Engineer: The target is a ChsH2 C-terminal OB-fold domain-containing protein from Gammaproteobacteria, with this sequence: MYSTLNSIVRTTLRNFQVTGATNTSPTVPIRENLFVQSGSSEPRLFARQCEDTGQVFYPRDSIEPGVSPKRNLRDIELEGRGHIVAFTVVRRALPGFASPYALAMVELKEGVSLFAQIEGWTEDTLKVGAPVRMLIGTIKEQPDGTRLVGPKFRIVTDG

The starting minibinder is: MMEVTIKRTDELINIFIKVGDLEMEIVIKKSVDINDFLKKVSRYLGFDLTEDKGKIKFDLPLLSQ

Structure prediction before any mutation:
């Protein structure tokens, strides 16, 4: 009984808004297993690492079980710090997105790269090599008002 | 009408695309697989934007009938 309830609550946290149940439009992860957050801790990226080589794979589910059944893989959590290696600024909005907006390929300090939105950028700060940190934010808003959330990056500036 | 400008430096590739109301600035480190990045952008935006032999191709799904 108790363990079953814990399992339901844990699944709910991965699929629901971290601020808990509300009367407003739902907030859900855009995809399962992209990130984890425990209590008041900062969210972290959910990945896998090969213990033999140290190679990191993201997202966690990008590793196909049938391709390498003998690999020593473990779940790991990544802080989400890295730098921009490619970006684009788009000045015509897609439905559900503000304009202008930035998309980037980010190389994390662990050597794995991911594609994500960049927020908080200016023309002076958005550049290849810019340091970034991860946050969880709205990726897309559906027509019914549901917000799909996931990893985004913000440029780190001295301050 | 499509306008494409490509600038290459020792470390970067800069691409400027203007098609109607769409303006895109793309900056890529030369070590990055440009076609992979363009595929990811294209999937996100819902149209085809690929490089073929140093030329950028642009294809909108709405124009294909």
């Amino acid at each position: 009984m108790y363990s079953t309830l814990n399992s339901i609550v844990r699944t709910t946290l991965r699929n629901f808004q971290v601020t808990g149940a509300t009367n407003t439009s739902p907030t859900v992860p855009i995809r399962e297993n992209l990130f984890v957050q425990s209590g008041s801790s900062e969210p972290r990226l959910f990945a896998r690492q090969c213990e033999d080589t140290g190679q990191v794979f993201y997202p966690r589910d990008s590793i196909e079980p049938g391709v390498s059944p003998k690999r020593n893989l473990r779940d790991i959590e990544l802080e989400g710090r890295g730098h921009i290696v490619a970006f684009t600024v788009v000045r015509r909005a897609l439905p559900g997105f503000a304009s202008p907006y930035a998309l980037a390929m980010v190389e994390l300090k662990e050597g794995v790269s991911l594609f994500a939105q960049i927020e908080g950028w200016t023309e002076d700060t958005l550049k290849v090599g810019a340091p970034v940190r991860m946050l969880i934010g709205t990726i897309k808003e559906q027509p019914d008002g549901t917000r799909l959330v996931g990893p985004k990056f913000r440029i780190v500036t001295d301050g | 009408m499509m306008e494409v400008t490509i600038k290459r430096t020792d470390e970067l590739i800069n691409i400027f695309i203007k098609v109607g109301d769409l303006e895109m600035e793309i900056v890529i480190k030369k070590s990055v697989d440009i076609n992979d990045f363009l595929k990811k952008v294209s999937r996100y935006l819902g149209f085809d934007l690929t490089e073929d032999k140093g030329k950028i191709k642009f294809d909108l799904p709405l124009l294909s009938q």

How does it sit on the target?

Analyst: The structures and binding effects here all come from computational prediction, not from laboratory measurement. The binder's third strand pairs with a target strand, with backbone hydrogen bonds from binder E23, E25, V27 and K29 to target R91, V89, F87 and V85, respectively. Alongside, the binder's helix lays F37, K40, V41, Y44 and L45 over a largely hydrophobic surface that includes target L103, M105 and F115.

Engineer: With that as the baseline, what does L22Q/E25I/F37L/L45A do?

Analyst: This candidate is predicted to bind far more weakly, and it has no reliable pose. Binder F37 and L45 both cover hydrophobic target surface in the baseline, so shrinking them may contribute, though the edits cannot be separated.

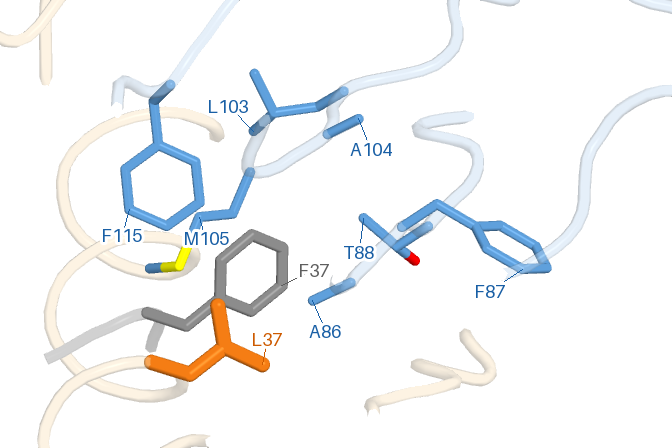
F37L near target A86, M105 and F115, with the old side chain gray, the new one orange and target residues blue. Only one of the repeated predictions is pictured each time, with dashes for its possible hydrogen bonds; the discussion ignores those that don't recur across predictions.

Engineer: What about T5K/Y44E?

Analyst: It is predicted to bind more tightly and becomes the baseline. Binder E44 gives up the tyrosine's contacts with target F97 and Q117, stays against target L103 and F115, and hydrogen-bonds to target Y101. Binder L45 also reaches target L103. The new bond may help, but binder K5 could matter too, despite having no lasting contact.

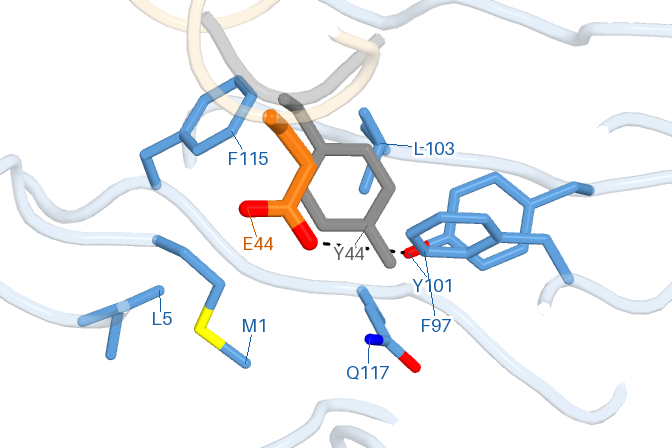
Y44E among target F97, Y101, L103, F115 and Q117.

Engineer: And L22M/I28L?

Analyst: Predicted binding is about the same, so the baseline stays. Binder M22 settles against target V90 and L94, where leucine only grazes the surface, and binder L28 meets target A86 as isoleucine does. The extra packing brings no evident benefit.

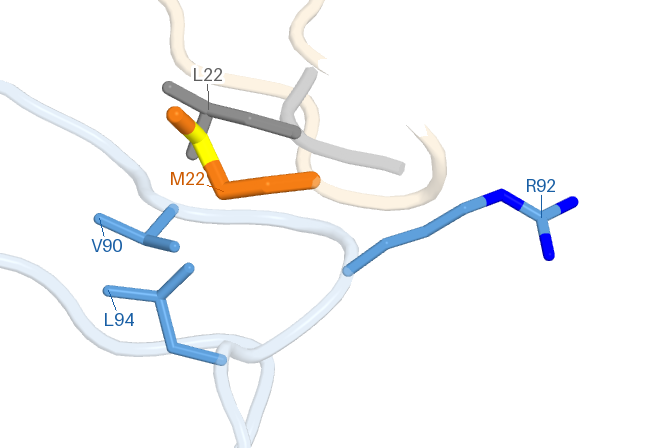
L22M beside target V90, R92 and L94.

Engineer: How does K5T/M24L fare?

Analyst: It is predicted to bind more weakly. Binder position 5 still has no stable contact, and L24 rests on target V90 as methionine does. Binder L45 trades target L103 for V90. These small differences do not clearly explain the loss.

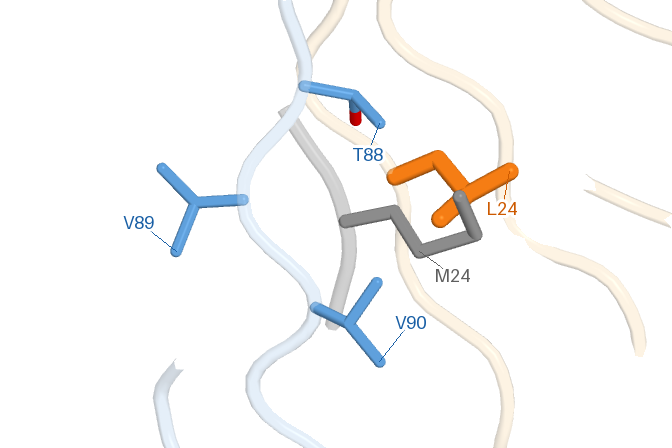
M24L beside target T88, V89 and V90.

Engineer: What happens with I28G/R43Y?

Analyst: Much weaker binding is predicted. Glycine removes the binder side chain lying on target A86, and the backbone bond from binder E25 to target V89 disappears. Its flexibility may loosen the paired strand. Binder position 43 has no lasting contact either way.

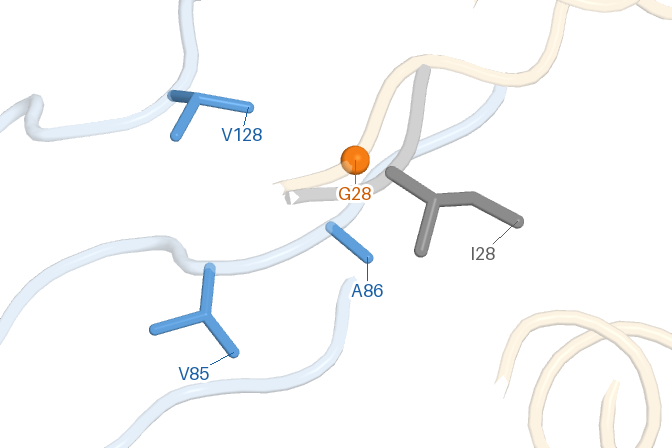
I28G near target V85, A86 and V128.

Engineer: And M24L/E25D/K40L/V41I?

Analyst: This candidate is predicted to bind more tightly, and all its edits enter the baseline. Binder D25 keeps the backbone bonds and the baseline's salt bridge to target R91, but is no longer close to target E123, which may ease charge repulsion. Binder L40 and I41 both touch target F115, though position 40 lets go of target M105. Binder L45 leaves target L94, Y101 and L103 to join binder L24 on target V90. No single edit can take the credit.

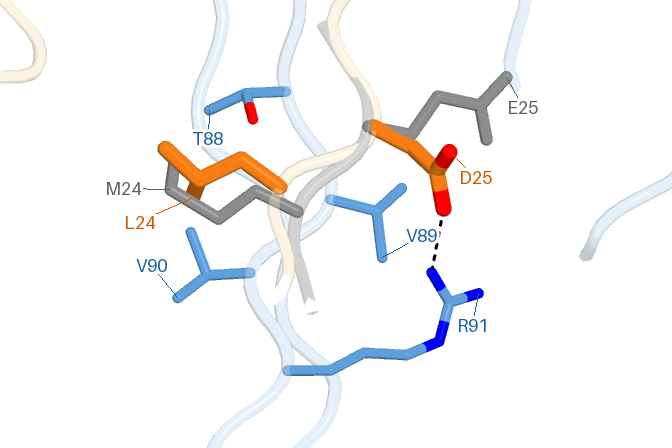
E25D/M24L along target T88, V89, V90 and R91.

Engineer: What does E23A/F37Y give?

Analyst: Predicted binding is essentially unchanged, and neither edit is kept. Binder A23 retains the backbone bond to target R91. Binder Y37 preserves most of the ring's packing and adds hydrogen bonds to target T88, while binder D25 loses its own bond to that residue, perhaps an even trade.

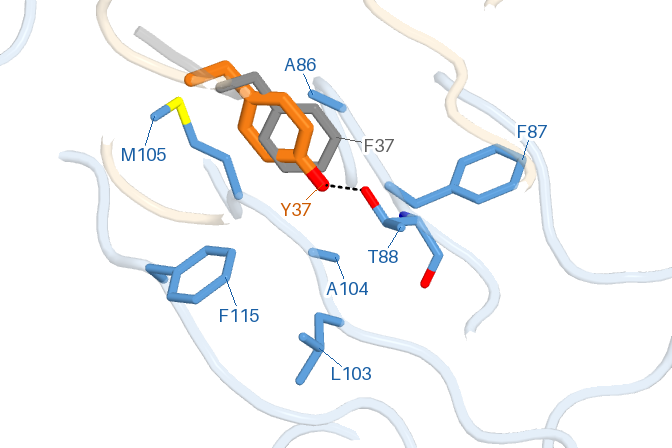
F37Y among target A86, F87, T88, M105 and F115.

Engineer: How about L22F/E23D/V32M/L40I?

Analyst: It is predicted to bind far more weakly. Binder F22 adds target V90, and binder M32 adds target A86 and M105, but binder F37 loses target A104 and binder E44 loses target L103. The bulkier residues may disturb the seating of the helix.

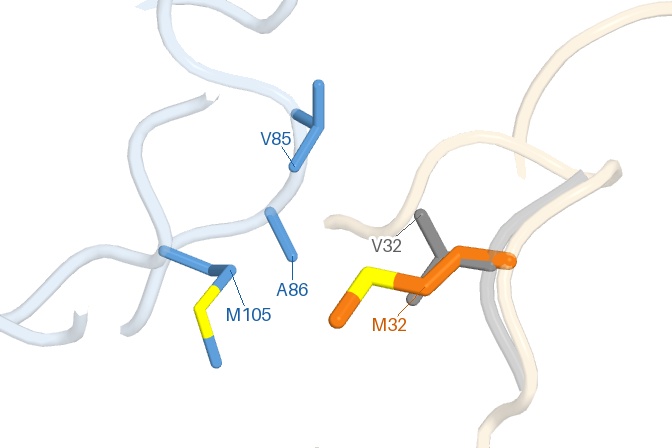
V32M beside target V85, A86 and M105.

Engineer: And L22K/E23K?

Analyst: The prediction is much weaker binding. Binder position 22 moves from target R92 to L94, and the backbone bonds to target R91 and V89 are lost. Lysines facing these arginines plausibly repel them and peel back this end of the strand.

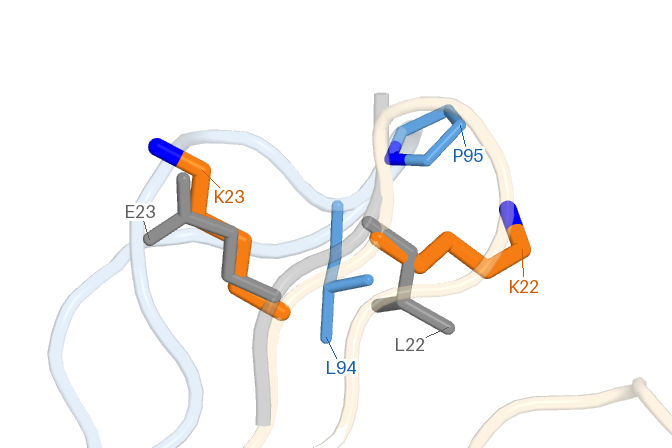
L22K/E23K near target L94 and P95, with the old binder laid onto the new pose.

Engineer: What comes of K18E/E44H/G54E/S64N?

Analyst: Predicted binding weakens sharply. Binder H44 hydrogen-bonds to target Y101 and exchanges target F115 for F97, but the pose shifts, breaking the backbone bonds to target R91 and V89 and binder D25's salt bridge. The other edited positions make no consistent contact, so the cause is uncertain.

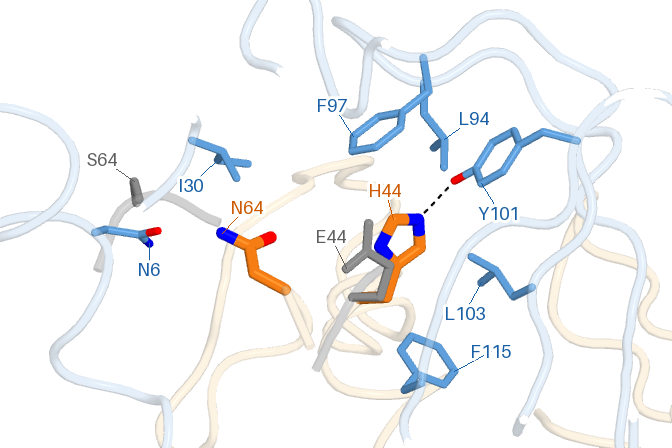
E44H/S64N, with target residues including F97, Y101, L103 and F115.

Engineer: What about L22K/V32I?

Analyst: This pair is predicted to bind far more weakly. Binder I32 touches target V85 just as valine does, whereas binder K22 replaces leucine's packing against target R92 with a nearby positive charge. Repulsion is the likelier explanation.

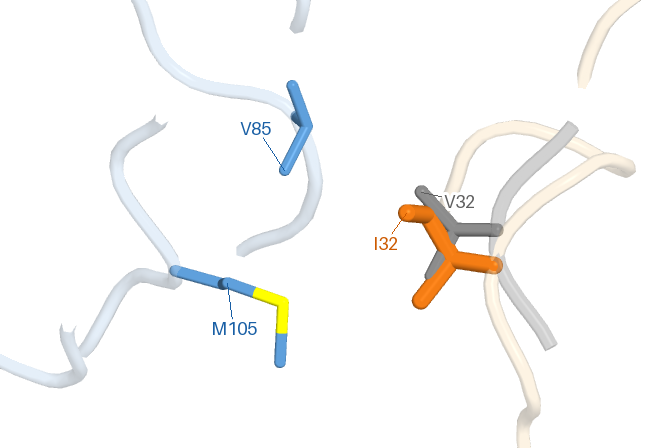
V32I beside target V85 and M105.

Engineer: And L12V/L22H/V32Q/F37V?

Analyst: Binding is expected to be much weaker. Of the broad patch under the phenylalanine, binder V37 retains only target A86. Binder H22 leaves target R92, and the backbone bonds to target R91 and V89 go too. Both helix and strand appear to lose support.

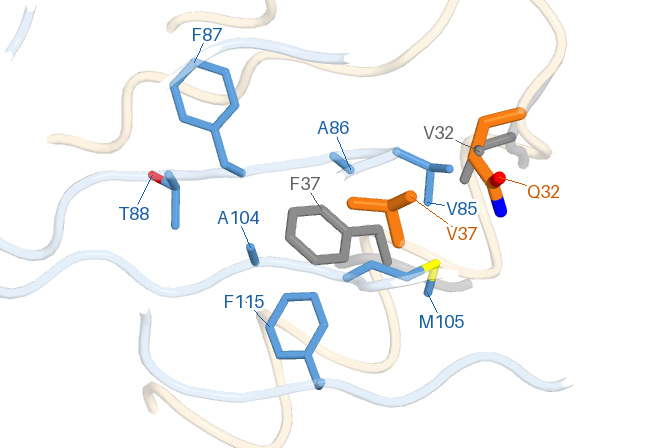
F37V/V32Q near target V85, A86, M105 and F115.

Engineer: How does D21Y/V32W do?

Analyst: It is predicted to bind far more weakly. Binder D21's backbone bond to target A93 gives way to tyrosine lying on target P95, and binder W32 reaches target M105. The pose shifts, with binder E23 taking over target R92 from binder L22. The large rings may not fit the baseline arrangement.

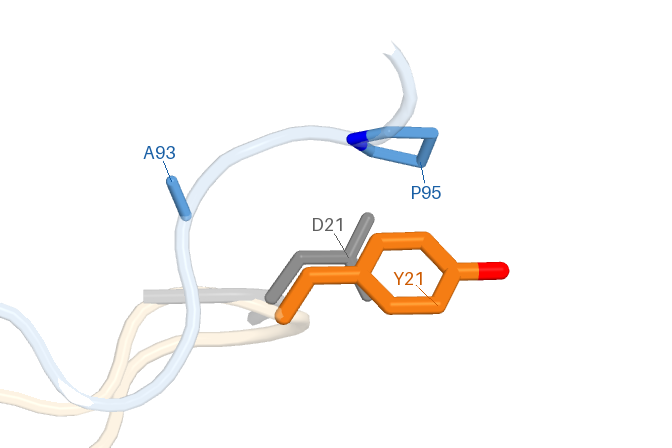
D21Y near target A93 and P95, with the old binder laid onto the new pose.

Engineer: And D10K/I17V/V19E/F47V?

Analyst: Predicted binding holds roughly level, and the baseline stands. None of these binder positions consistently touches the target before or after, which fits that outcome.

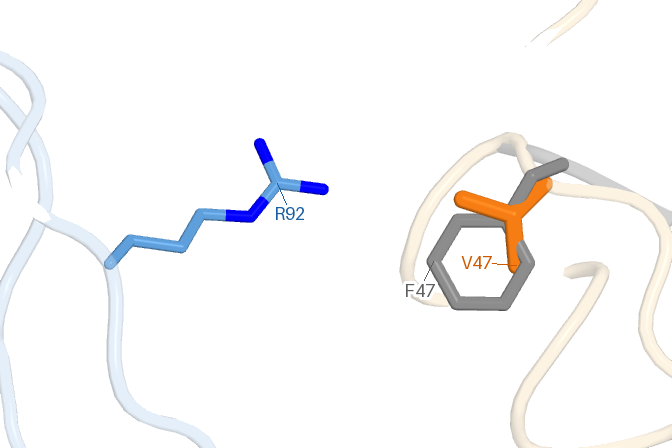
F47V with target R92, the old binder laid onto the new pose.

Engineer: What does L22W/I26Q/V27L/F37L do?

Analyst: Far weaker binding is predicted, with no dependable pose to inspect. In the baseline, binder V27 pairs with target F87 and binder F37 lies against that same residue, so the edits may upset strand and helix together.

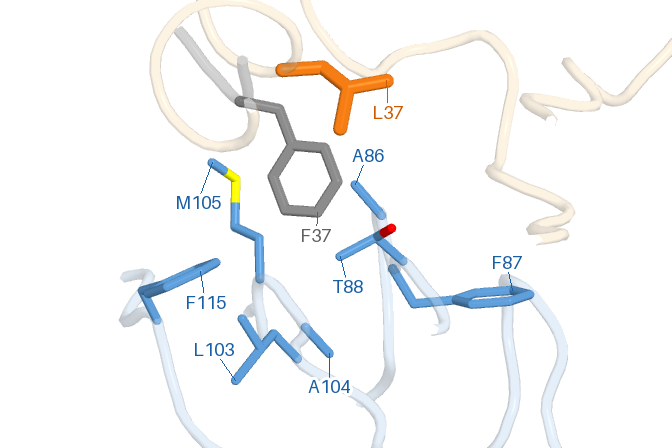
F37L near target F87, M105 and F115, with the candidate laid onto the earlier pose.

Engineer: How about N14F/I34A/F47V/P61A?

Analyst: It is predicted to bind about as tightly as the baseline, which stays. These binder positions form no lasting target contacts with either set of side chains.

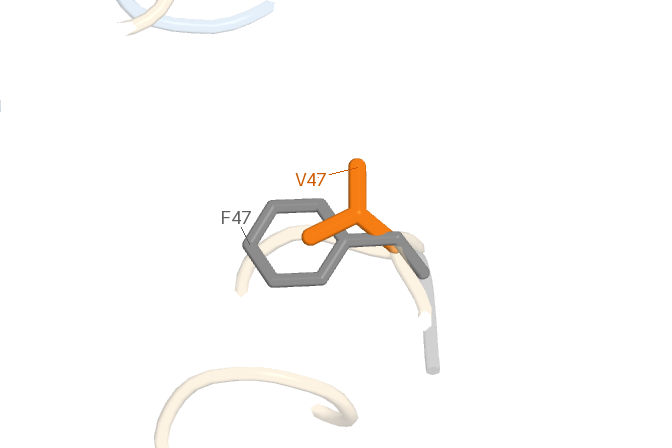
F47V with the old binder laid onto the new pose and no target residue near enough to draw.

Engineer: And L12N/L24F/D25A/L40M?

Analyst: This candidate is predicted to bind much more weakly. Binder A25 keeps the backbone bonds but cannot form the salt bridge to target R91. Binder F24 stays on target V90 while binder L45 loses it, and polar binder N12 now meets hydrophobic target V128. Any of these could outweigh binder M40's added contact with target M105.

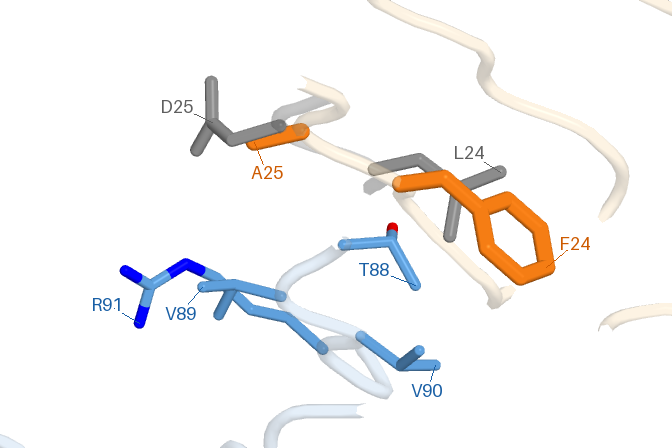
D25A/L24F along target T88, V89, V90 and R91.

Engineer: What happens with D21E/L24K/D25N/K29Y?

Analyst: Predicted binding is far weaker, and the binder cannot be placed with confidence. Judging from the baseline, binder K24 would put a charge on hydrophobic target V90, and binder N25 would forfeit the salt bridge to target R91.

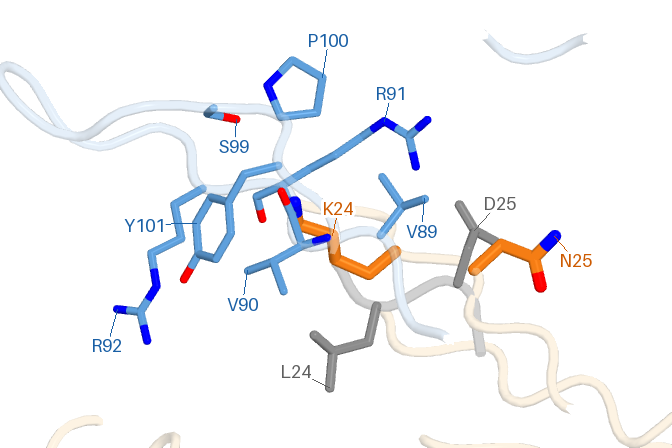
D25N/L24K near target V90, R91 and R92, with the candidate laid onto the earlier pose.

Engineer: And L12F/L22P/L24Y/D25S?

Analyst: It is predicted to bind far more weakly, and no trustworthy pose emerges. Proline lacks a backbone hydrogen-bond donor and may distort the binder's pairing strand, while serine removes the charge facing target R91.

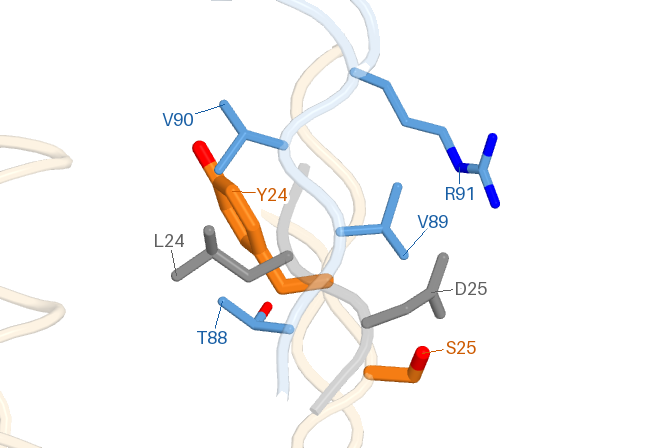
D25S/L24Y along target T88, V89, V90 and R91.

Engineer: Which design comes out best overall?

Analyst: The baseline carrying T5K/M24L/E25D/K40L/V41I/Y44E is predicted to bind far more tightly than the start, with a confidently modelled interface. Its sequence is: MMEVKIKRTDELINIFIKVGDLELDIVIKKSVDINDFLKLISRELGFDLTEDKGKIKFDLPLLSQ

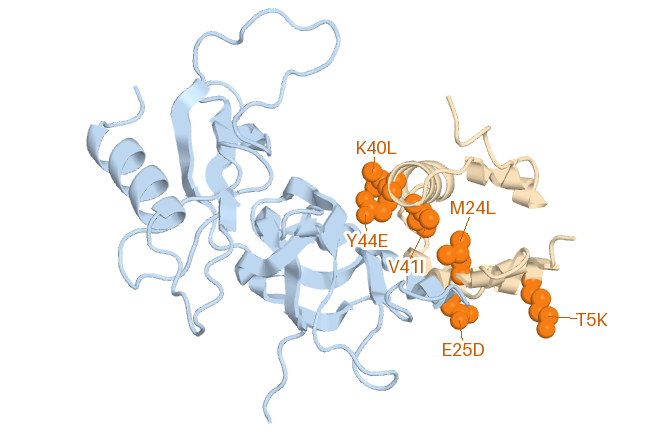
The whole final complex, target pale blue and binder pale orange, with side chains that differ from the start as orange spheres.

Engineer: So what does this target want from a binder?

Analyst: The predictions favor an intact paired strand, with backbone bonds from binder positions 21, 23, 25, 27 and 29 along the target from A93 to V85. On the binder, they favor leucine or methionine at 22, a medium hydrophobic side chain at 24, a short acid at 25 facing target R91, and isoleucine or leucine at 28. Binder L12 and V27 cover target V128, and compact binder V32 sits on target V85.

On the binder's helix, they favor phenylalanine or tyrosine at 37, with L40, I41 and E44 around target F115 and L45 on target V90. They disfavor candidates with lysine near target R91 and R92, glycine or proline in the pairing strand, a smaller residue at binder 37 or a larger one at binder 32. Because the edits come in groups, these preferences are inferences, but added contacts repeatedly fail to help when the strand's backbone bonds are lost.